The target is a PAAR domain-containing protein from Oxalobacteraceae.

Target sequence: MGERAIIRQGDRTSHGGTVVEGHPFLLIYGKPAAGAGHKVHCPRCPGNVVIVEGAVNATMMGVRVAVEGMKTSCGATLIASQITATIECGSGFTTAPSTAAPVASAATKVDPSVKTLSRLV

Starting nanobody, numbered sequentially along the chain: QVQLQESGGGLVQAGGSLRLSCAASGYTFDDYNHGWYRQAPGKEREFVAAISSGGDTNYADSVKGRFTISRDNAKNTVYLQMNSLKPEDTAVYYCAAVRLSSYLELYWGQGTQVTVSS

Computed backbone of the complex, before any changes:
């Protein structure tokens, strides 16, 4: 349950908004991945709206990549338009740099949802 | 060990052209998005161009129509063709490679200087 779909420029929000900015180098099926600090147009909320959350394990040039379910500054929820490109998301994976070379093998993400849910405080 | 080696930088008159190359090794080239960033003295590194593993491209507005990114998977090389160069294009140009799967992998080259004189 740790994998969540990457948010891209053009994706919608629960307020009917649209992500209008993304990281131009991180092309996911031709569209820039979006992250914390990137602009959102929100038709319901005044002022400048930005994405305020992002995955700590997927940071590009100081910008954390956002995934489905993350929030904007106006409280809207980001809605991904694709389901294939995902990143591992969970607080249990963000603090222990136990490996010097994180690899696509998710061995270090093993069982944090099982044992750590009962022990997280 | 991952290596990205830029070449092709130099001094050129405004209106001129340069072609940068970035030779890559130590990873599966085809799996990565590749691109170029640049950094002028006293400024933050800024995006120039990207090409995805699938061949999709993206450009900064300031270079669109003048610069062309391409990749040659057989040579593990990314190119940046820079035409109609302006003094504001003066910077160190960095090749970069990124893969975003369950984890972000990002690699940088050492940079090559491009200087555009008026």
């Amino acid at each position: 349950m740790g994998e969540r779909a990457i948010i891209r420029q053009g994706d919608r929000t629960s307020h009917g908004g649209t992500v209008v900015e993304g990281h131009p180098f991180l092309l996911i099926y031709g569209k820039p991945a979006a992250g914390a600090g990137h602009k959102v147009h929100c038709p319901r909320c005044p002022g400048n709206v930005v994405i305020v959350e992002g995955a700590v394990n997927a940071t590009m040039m100081g910008v954390r990549v956002a995934v489905e379910g993350m929030k904007t500054s106006c409280g809207a929820t980001l809605i991904a338009s694709q389901i294939t490109a995902t990143i591992e998301c969970g607080s249990g994976f963000t603090t222990a740099p136990s490996t010097a070379a994180p690899v696509a093998s998710a061995a270090t993400k093993v069982d944090p949802s099982v044992k750590t849910l009962s022990r997280l405080v | 060990q991952v290596q990205l080696q830029e070449s092709g930088g130099g001094l050129v008159q405004a209106g001129g052209s340069l072609r940068l190359s970035c030779a890559a090794s130590g990873y599966t080239f085809d799996d990565y998005n590749h691109g170029w960033y640049r950094q002028a003295p006293g400024k933050e590194r800024e995006f120039v161009a990207a090409i995805s593993s699938g061949g999709d491209t993206n450009y900064a507005d300031s270079v669109k129509g003048r610069f062309t990114i391409s990749r040659d998977n057989a040579k593990n090389t990314v190119y940046l063709q820079m035409n109609s160069l302006k003094p504001e294009d003066t910077a160190v140009y960095y090749c970069a490679a990124v893969r975003l799967s369950s984890y972000l992998e990002l690699y940088w080259g050492q940079g090559t200087q491009v200087t555009v004189s008026s």

All structures and changes in binding described here are computational predictions, not experimental observations.

## Round 1: positions 52, 53 and 101

The calculation favored p.Ser52Asp and p.Ser53Thr in CDR2 together with p.Ser101Gly in CDR3, and all three were carried forward. In a shifted pose, Asp52 kept the serine's contact with target Leu27 and added a hydrogen bond to the backbone of target Gly30. Position 53 still had no consistent contact, and position 101 still only grazed target Thr86 and Ile87. A carboxylate readily accepts a bond from a backbone amide, making Asp52 a plausible contributor, though it was not tested alone.

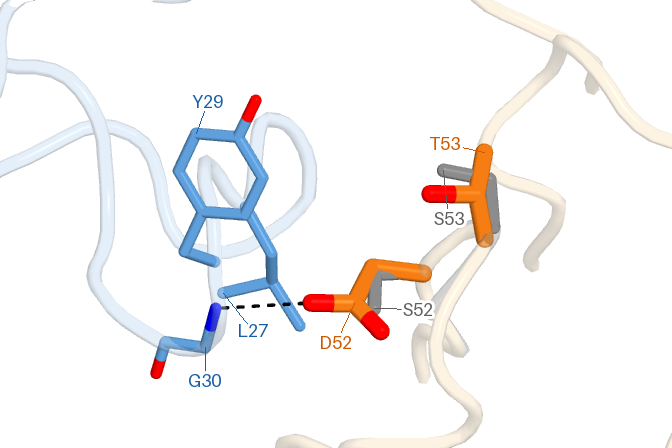
The p.Ser52Asp and p.Ser53Thr mutations near target Leu27, Tyr29 and Gly30, with the old binder overlaid on the new pose, old side chains gray, new ones orange and target residues blue. Dashes in these pictures mark polar contacts in a single prediction; the description keeps to bonds found in a majority of the models.

## Round 2: positions 56, 100 and 106

Combining p.Asp56Gln in CDR2 with p.Leu100Gln and p.Leu106Glu in CDR3 was disfavored. Leu100 had rested against target Ile6, Leu26 and Val65. Gln100 kept Ile6, reached target Ile28, Ala85 and Ile87, and hydrogen-bonded to the target's Thr86 backbone. However, position 56 loosened its hold on target Gly30, Asp52 lost its backbone bond, and Glu106 put a charge against the hydrophobic target Met60. These costs may have outweighed the new contacts.

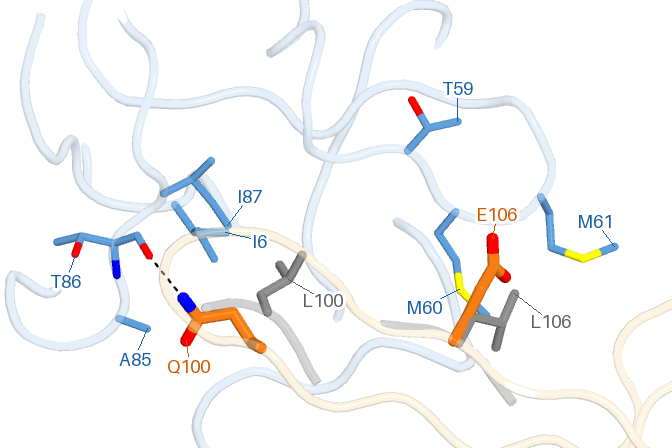
The p.Leu100Gln and p.Leu106Glu mutations with target Ile6, Met60, Thr86 and Ile87.

## Round 3: position 103

On its own, p.Tyr103Leu in CDR3 was disfavored. The tyrosine had only brushed target Asn57, and after a shift in pose the leucine brushed target Val110 instead. Such marginal contacts do not explain the result.

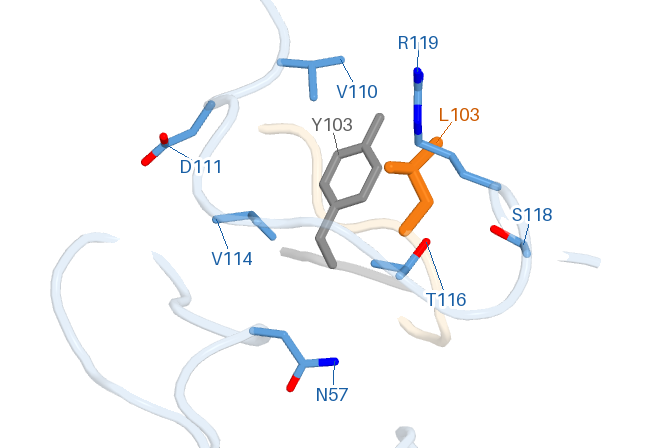
The p.Tyr103Leu mutation with target Asn57 and Val110.

## Round 4: position 33

The calculation disfavored p.Asn33Phe in CDR1. Asn33 had hydrogen-bonded to the backbone of target Leu27, whereas the phenylalanine lay against target Leu27 and Ile28. Its ring cannot replace that bond, and the added nonpolar contact apparently did not compensate.

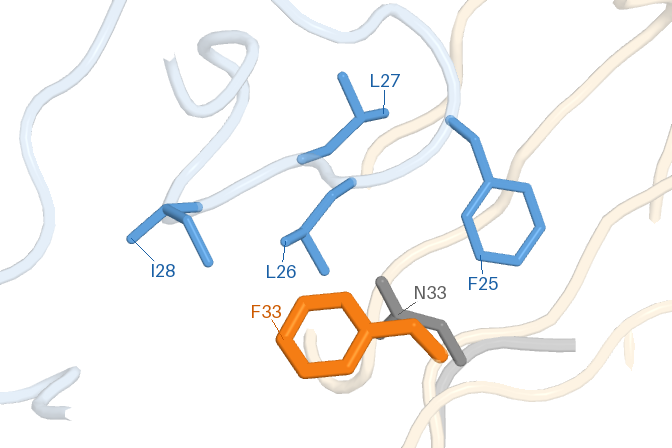
The p.Asn33Phe mutation beside target Leu27 and Ile28.

## Round 5: positions 35, 97 and 107

Together, p.Gly35Phe in CDR1 and p.Ala97Ile and p.Tyr107Ala in CDR3 were strongly disfavored. No reliable pose emerged. Gly35 and Ala97 had both grazed target Phe25, while Tyr107 had no consistent contact. Extra bulk may have crowded the space around the target's ring.

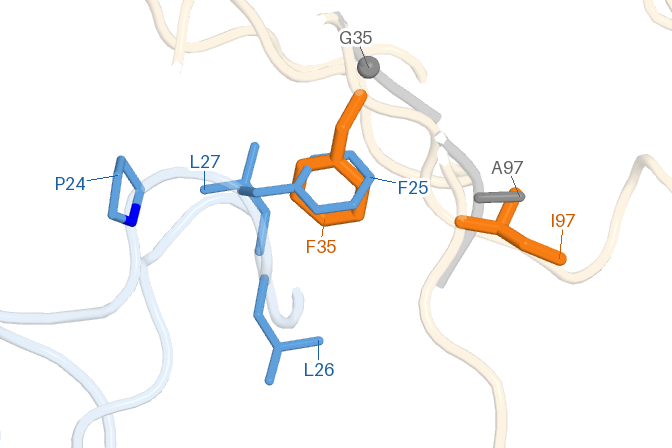
The p.Gly35Phe and p.Ala97Ile mutations laid onto the earlier pose near target Phe25.

## Round 6: positions 52, 58 and 107

The calculation came out strongly against p.Asp52Ser, p.Asn58Tyr and p.Tyr107Ser, and could not place the variant with confidence. In the running best, CDR2 residues Asp52 and Asn58 both touched target Leu27 and hydrogen-bonded to the target backbone, at Gly30 and Pro24 respectively. Serine at 52 had been tolerated in the starting design, so that reversion alone seems an unlikely explanation.

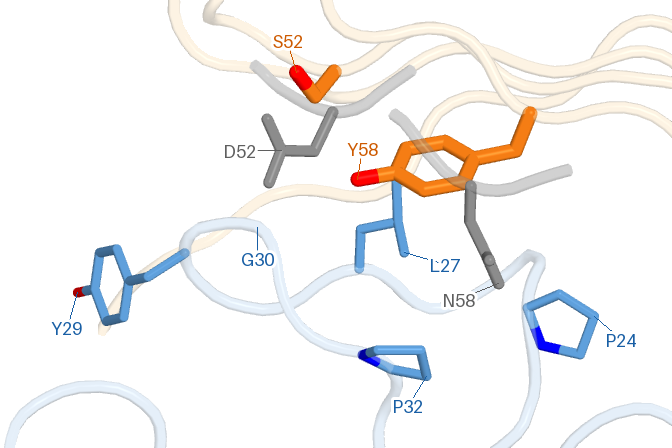
The p.Asn58Tyr and p.Asp52Ser mutations with target Pro24, Leu27 and Gly30.

## Round 7: positions 58, 102 and 106

The set p.Asn58Leu, p.Ser102Arg and p.Leu106Gly was heavily disfavored, with no trustworthy pose. Leucine cannot reproduce Asn58's hydrogen bond, and glycine removes the side chain that covered target Met60. Ser102 in CDR3 had made a backbone hydrogen bond with target Asn57, which a bulky arginine might have disturbed.

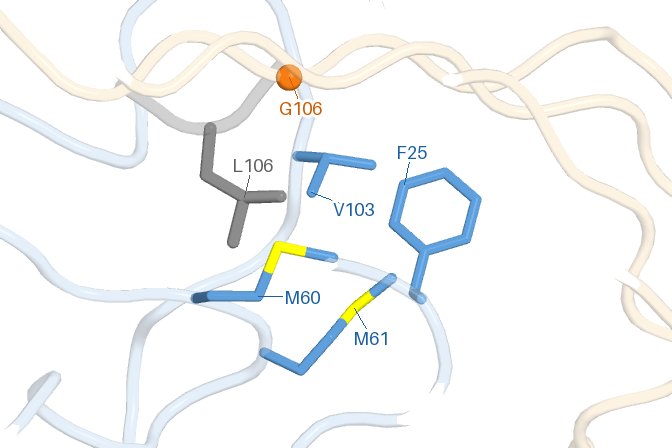
The p.Leu106Gly mutation near target Phe25, Met60 and Met61.

## Round 8: positions 58, 96 and 102

A variant carrying p.Asn58Met, p.Ala96Leu and p.Ser102Trp was strongly disfavored. Its pose was too uncertain to assign contacts. Methionine lacks the amide that bonded to target Pro24, leucine enlarged a CDR3 residue already against target Phe25, and tryptophan added bulk where Ser102 had met target Asn57. Any of these could have been responsible.

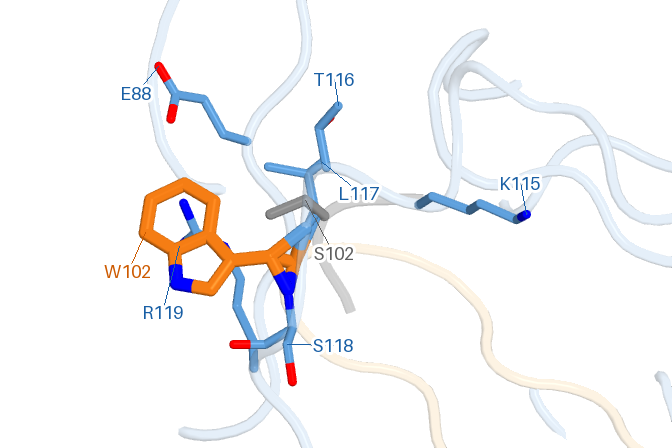
The p.Ser102Trp mutation with target Glu88 and Lys115 through Arg119.

## Round 9: positions 56, 96 and 98

The calculation disfavored p.Asp56Asn, p.Ala96Gly and p.Val98Ile. Position 56 stayed against target Gly30, and Ile98 in CDR3 added target Met60 to the valine's contacts with target Phe25 and Leu26. Gly96, however, scarcely reached Phe25. Losing the alanine's methyl group may have loosened the fit around that ring.

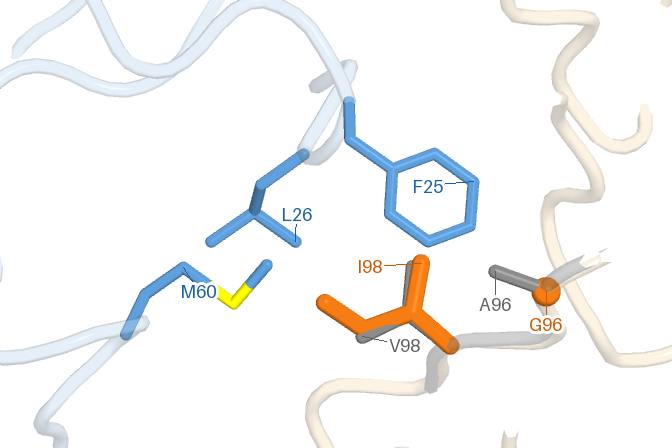
The p.Val98Ile and p.Ala96Gly mutations with target Phe25, Leu26 and Met60, the old binder overlaid on the new pose.

## Round 10: position 100

The calculation was essentially indifferent to p.Leu100Val, so it was not kept. The shorter side chain retained target Leu26 and exchanged target Ile6 and Val65 for Ile28, while binder Ser102 gained a hydrogen bond to target Glu3. Gains and losses seem to have balanced.

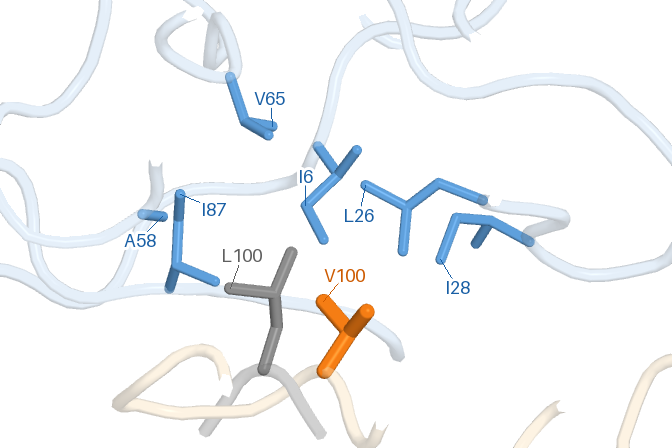
The p.Leu100Val mutation among target Ile6, Leu26, Ile28 and Val65.

## Round 11: position 52

By itself, p.Asp52Leu was strongly disfavored. No dependable pose was found. Leucine might have kept the contact with target Leu27, but its side chain cannot hydrogen-bond to target Gly30. Since serine had also supported a pose, this site probably suits a small polar residue.

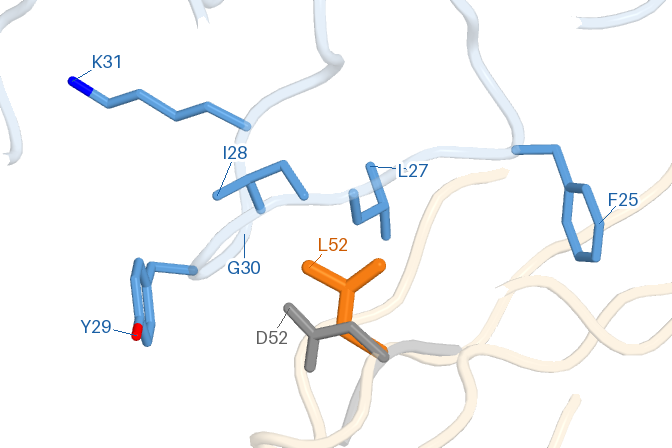
The p.Asp52Leu mutation laid onto the earlier pose beside target Leu27 and Gly30.

## Round 12: positions 31, 103 and 104

The calculation favored p.Asp31Leu in CDR1 with p.Tyr103Gly and p.Leu104Ile in CDR3, making this the running best. Position 31 had no consistent contact before or after, and position 103 still only skimmed target Asn57. Ile104 kept the leucine's contacts with target Ala58 and Met60 but traded target Leu26 for Thr59. A flexible glycine beside a beta-branched residue may have let the loop settle differently, although their effects cannot be separated.

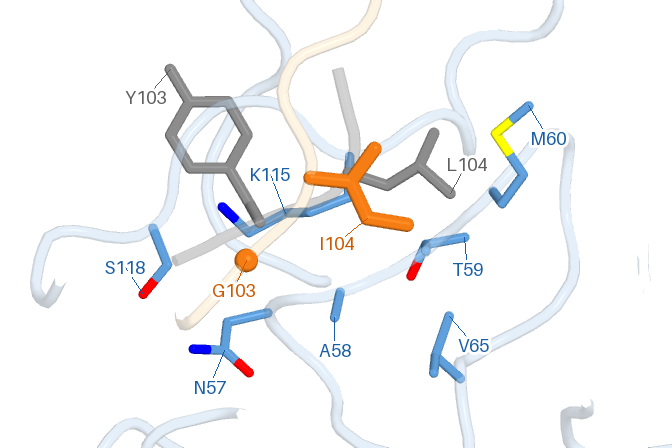
The p.Leu104Ile and p.Tyr103Gly mutations along target Asn57 through Met60.

## Round 13: positions 33, 35 and 106

Introducing p.Asn33His, p.Gly35Ser and p.Leu106Phe was sharply disfavored, and left the pose unresolved. Histidine may not have matched the geometry of Asn33's bond to target Leu27. The other mutations added volume beside target Phe25 and Met60, where space may be limited.

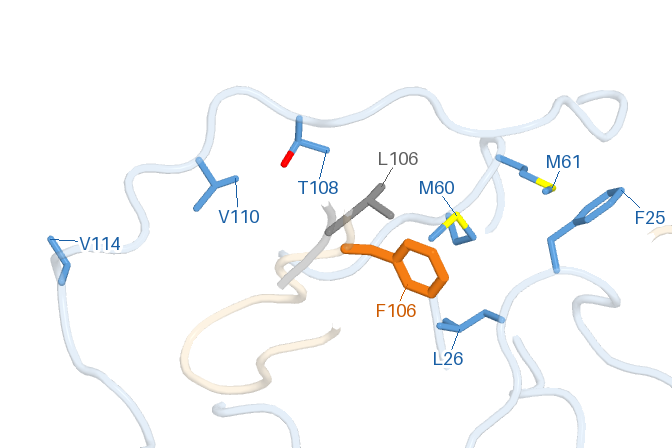
The p.Leu106Phe mutation near target Phe25, Met60 and Met61.

## Round 14: positions 100, 102 and 106

The calculation strongly disfavored p.Leu100Arg, p.Ser102Gly and p.Leu106Ile. Arg100 left target Ile6 and only grazed target Tyr29, Gly102 lost the bond with target Asn57, and binder Ile104 came away from target Thr59. Ile106 did extend its contacts from target Met60 to Phe25 and Met61. A charge at a hydrophobic site and a loosened CDR3 are plausible costs.

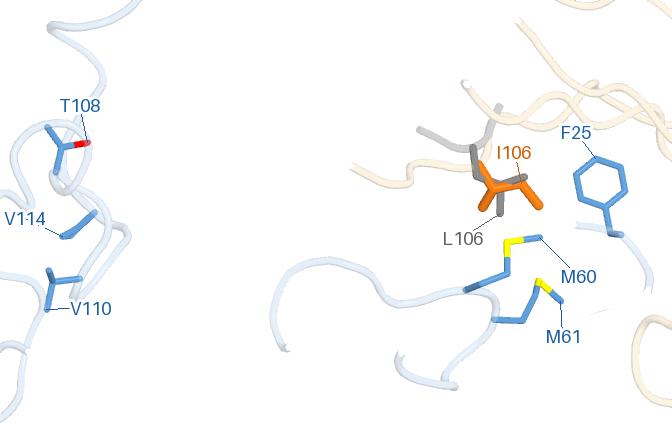
The p.Leu106Ile mutation with target Phe25, Met60 and Met61.

## Round 15: position 100

Applied to the running best from round 12, p.Leu100Val was favored and carried forward. Both leucine and valine sat against target Ile6, so the contacts do not account for the gain, though the pose shifted. The same mutation had been neutral in round 10, suggesting that its value depended on the intervening mutations, perhaps those nearby in CDR3.

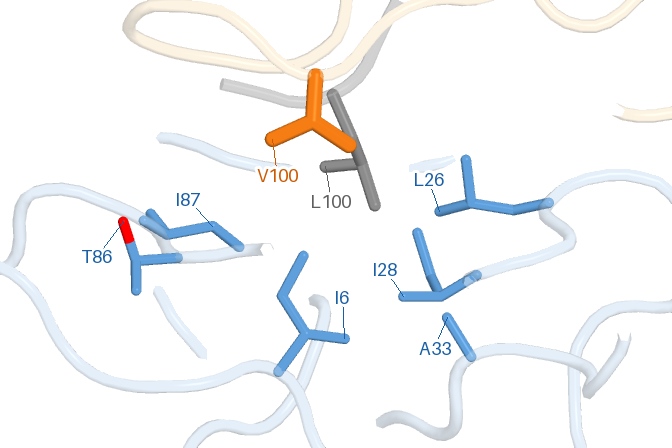
The p.Leu100Val mutation with target Ile6, Leu26 and Ile28.

## Round 16: positions 33, 58 and 107

The combination of p.Asn33Phe, p.Asn58Leu and p.Tyr107Thr was strongly disfavored. Phe33 lay against target Leu26, Leu27 and Ile28, and Leu58 against target Pro24 and Leu27, but both asparagine hydrogen bonds were gone. Position 107 still made no consistent contact. Binder Ala50 also lost target Phe25, and new backbone bonds elsewhere apparently could not make up for these losses.

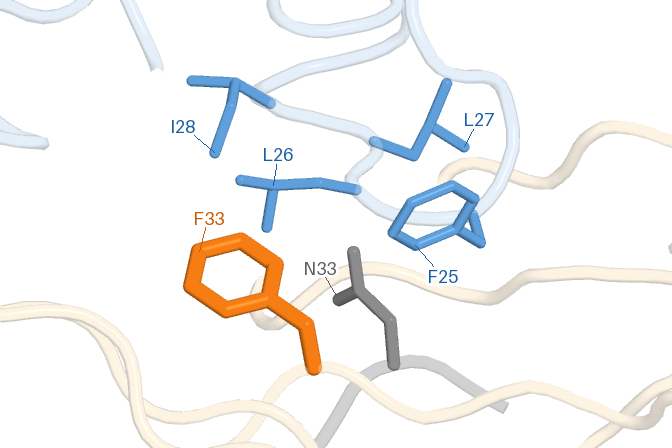
The p.Asn33Phe mutation beside target Phe25 through Ile28.

## Round 17: position 35

The single mutation p.Gly35Ala was strongly disfavored. Alanine, like glycine, only grazed target Phe25, but the pose moved. Binder Tyr37 lost target Met61, Ala96 lost Phe25 and Val98 lost Met60, although Ile104 picked up Met60. Even a methyl group seems too much here, consistent with the phenylalanine and serine variants.

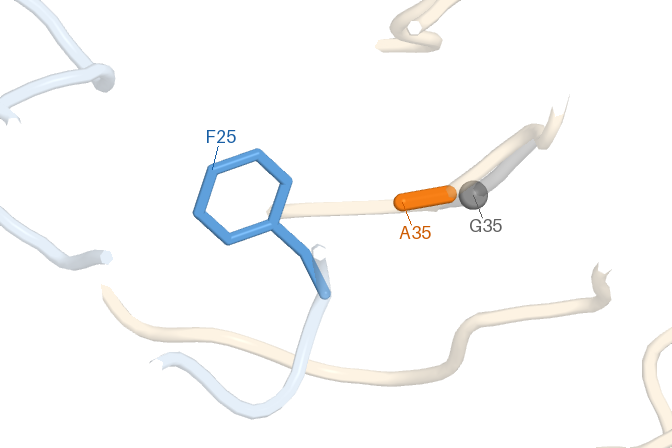
The p.Gly35Ala mutation beside target Phe25, with the old binder overlaid on the new pose.

## The resulting design

The best design overall came from round 15 and carried p.Asp31Leu, p.Ser52Asp, p.Ser53Thr, p.Leu100Val, p.Ser101Gly, p.Tyr103Gly and p.Leu104Ile. The calculation strongly favored it over the starting nanobody and modelled its interface confidently.

Final sequence: QVQLQESGGGLVQAGGSLRLSCAASGYTFDLYNHGWYRQAPGKEREFVAAIDTGGDTNYADSVKGRFTISRDNAKNTVYLQMNSLKPEDTAVYYCAAVRVGSGIELYWGQGTQVTVSS

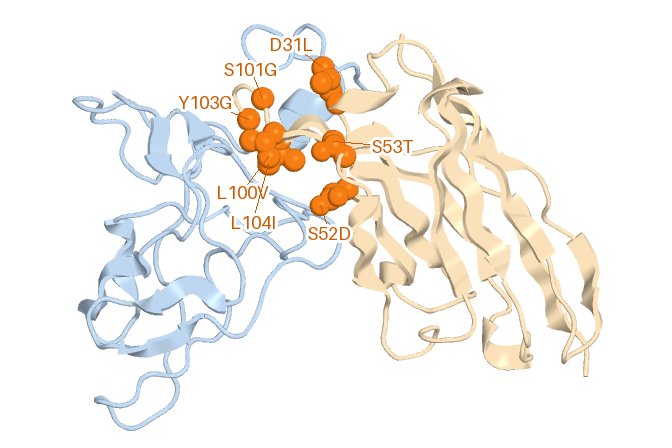
The final complex, with the target pale blue, the binder pale orange and side chains that differ from the start as orange spheres.

The predictions favor a close, largely hydrophobic fit around target Phe25, supplied by binder Tyr37, Phe47, Ala50, Ala96, Val98 and Leu106, with glycine at 35 apparently leaving room. Target Met60 and Met61 extend this patch, covered between them by Val98, Leu106 and the framework aromatics Tyr37 and Trp108. Compact aliphatic residues suit the rest of the CDR3 contact, with Val100 on target Ile6 and Ile104 on target Ala58 and Thr59.

Around this patch, the predictions favor small polar residues that meet the target backbone: binder Asn33 to Leu27, Asp52 to Gly30 and Asn58 to Pro24. Ser102 adds a backbone bond with target Asn57. The clearest changes to avoid are a side chain at 35 and hydrophobic replacements at 33 or 52, each disfavored as a single mutation. Replacing Asn58 or Ser102, resizing Ala96, or putting a charge at 100 or 106 also fared poorly, though only in combinations.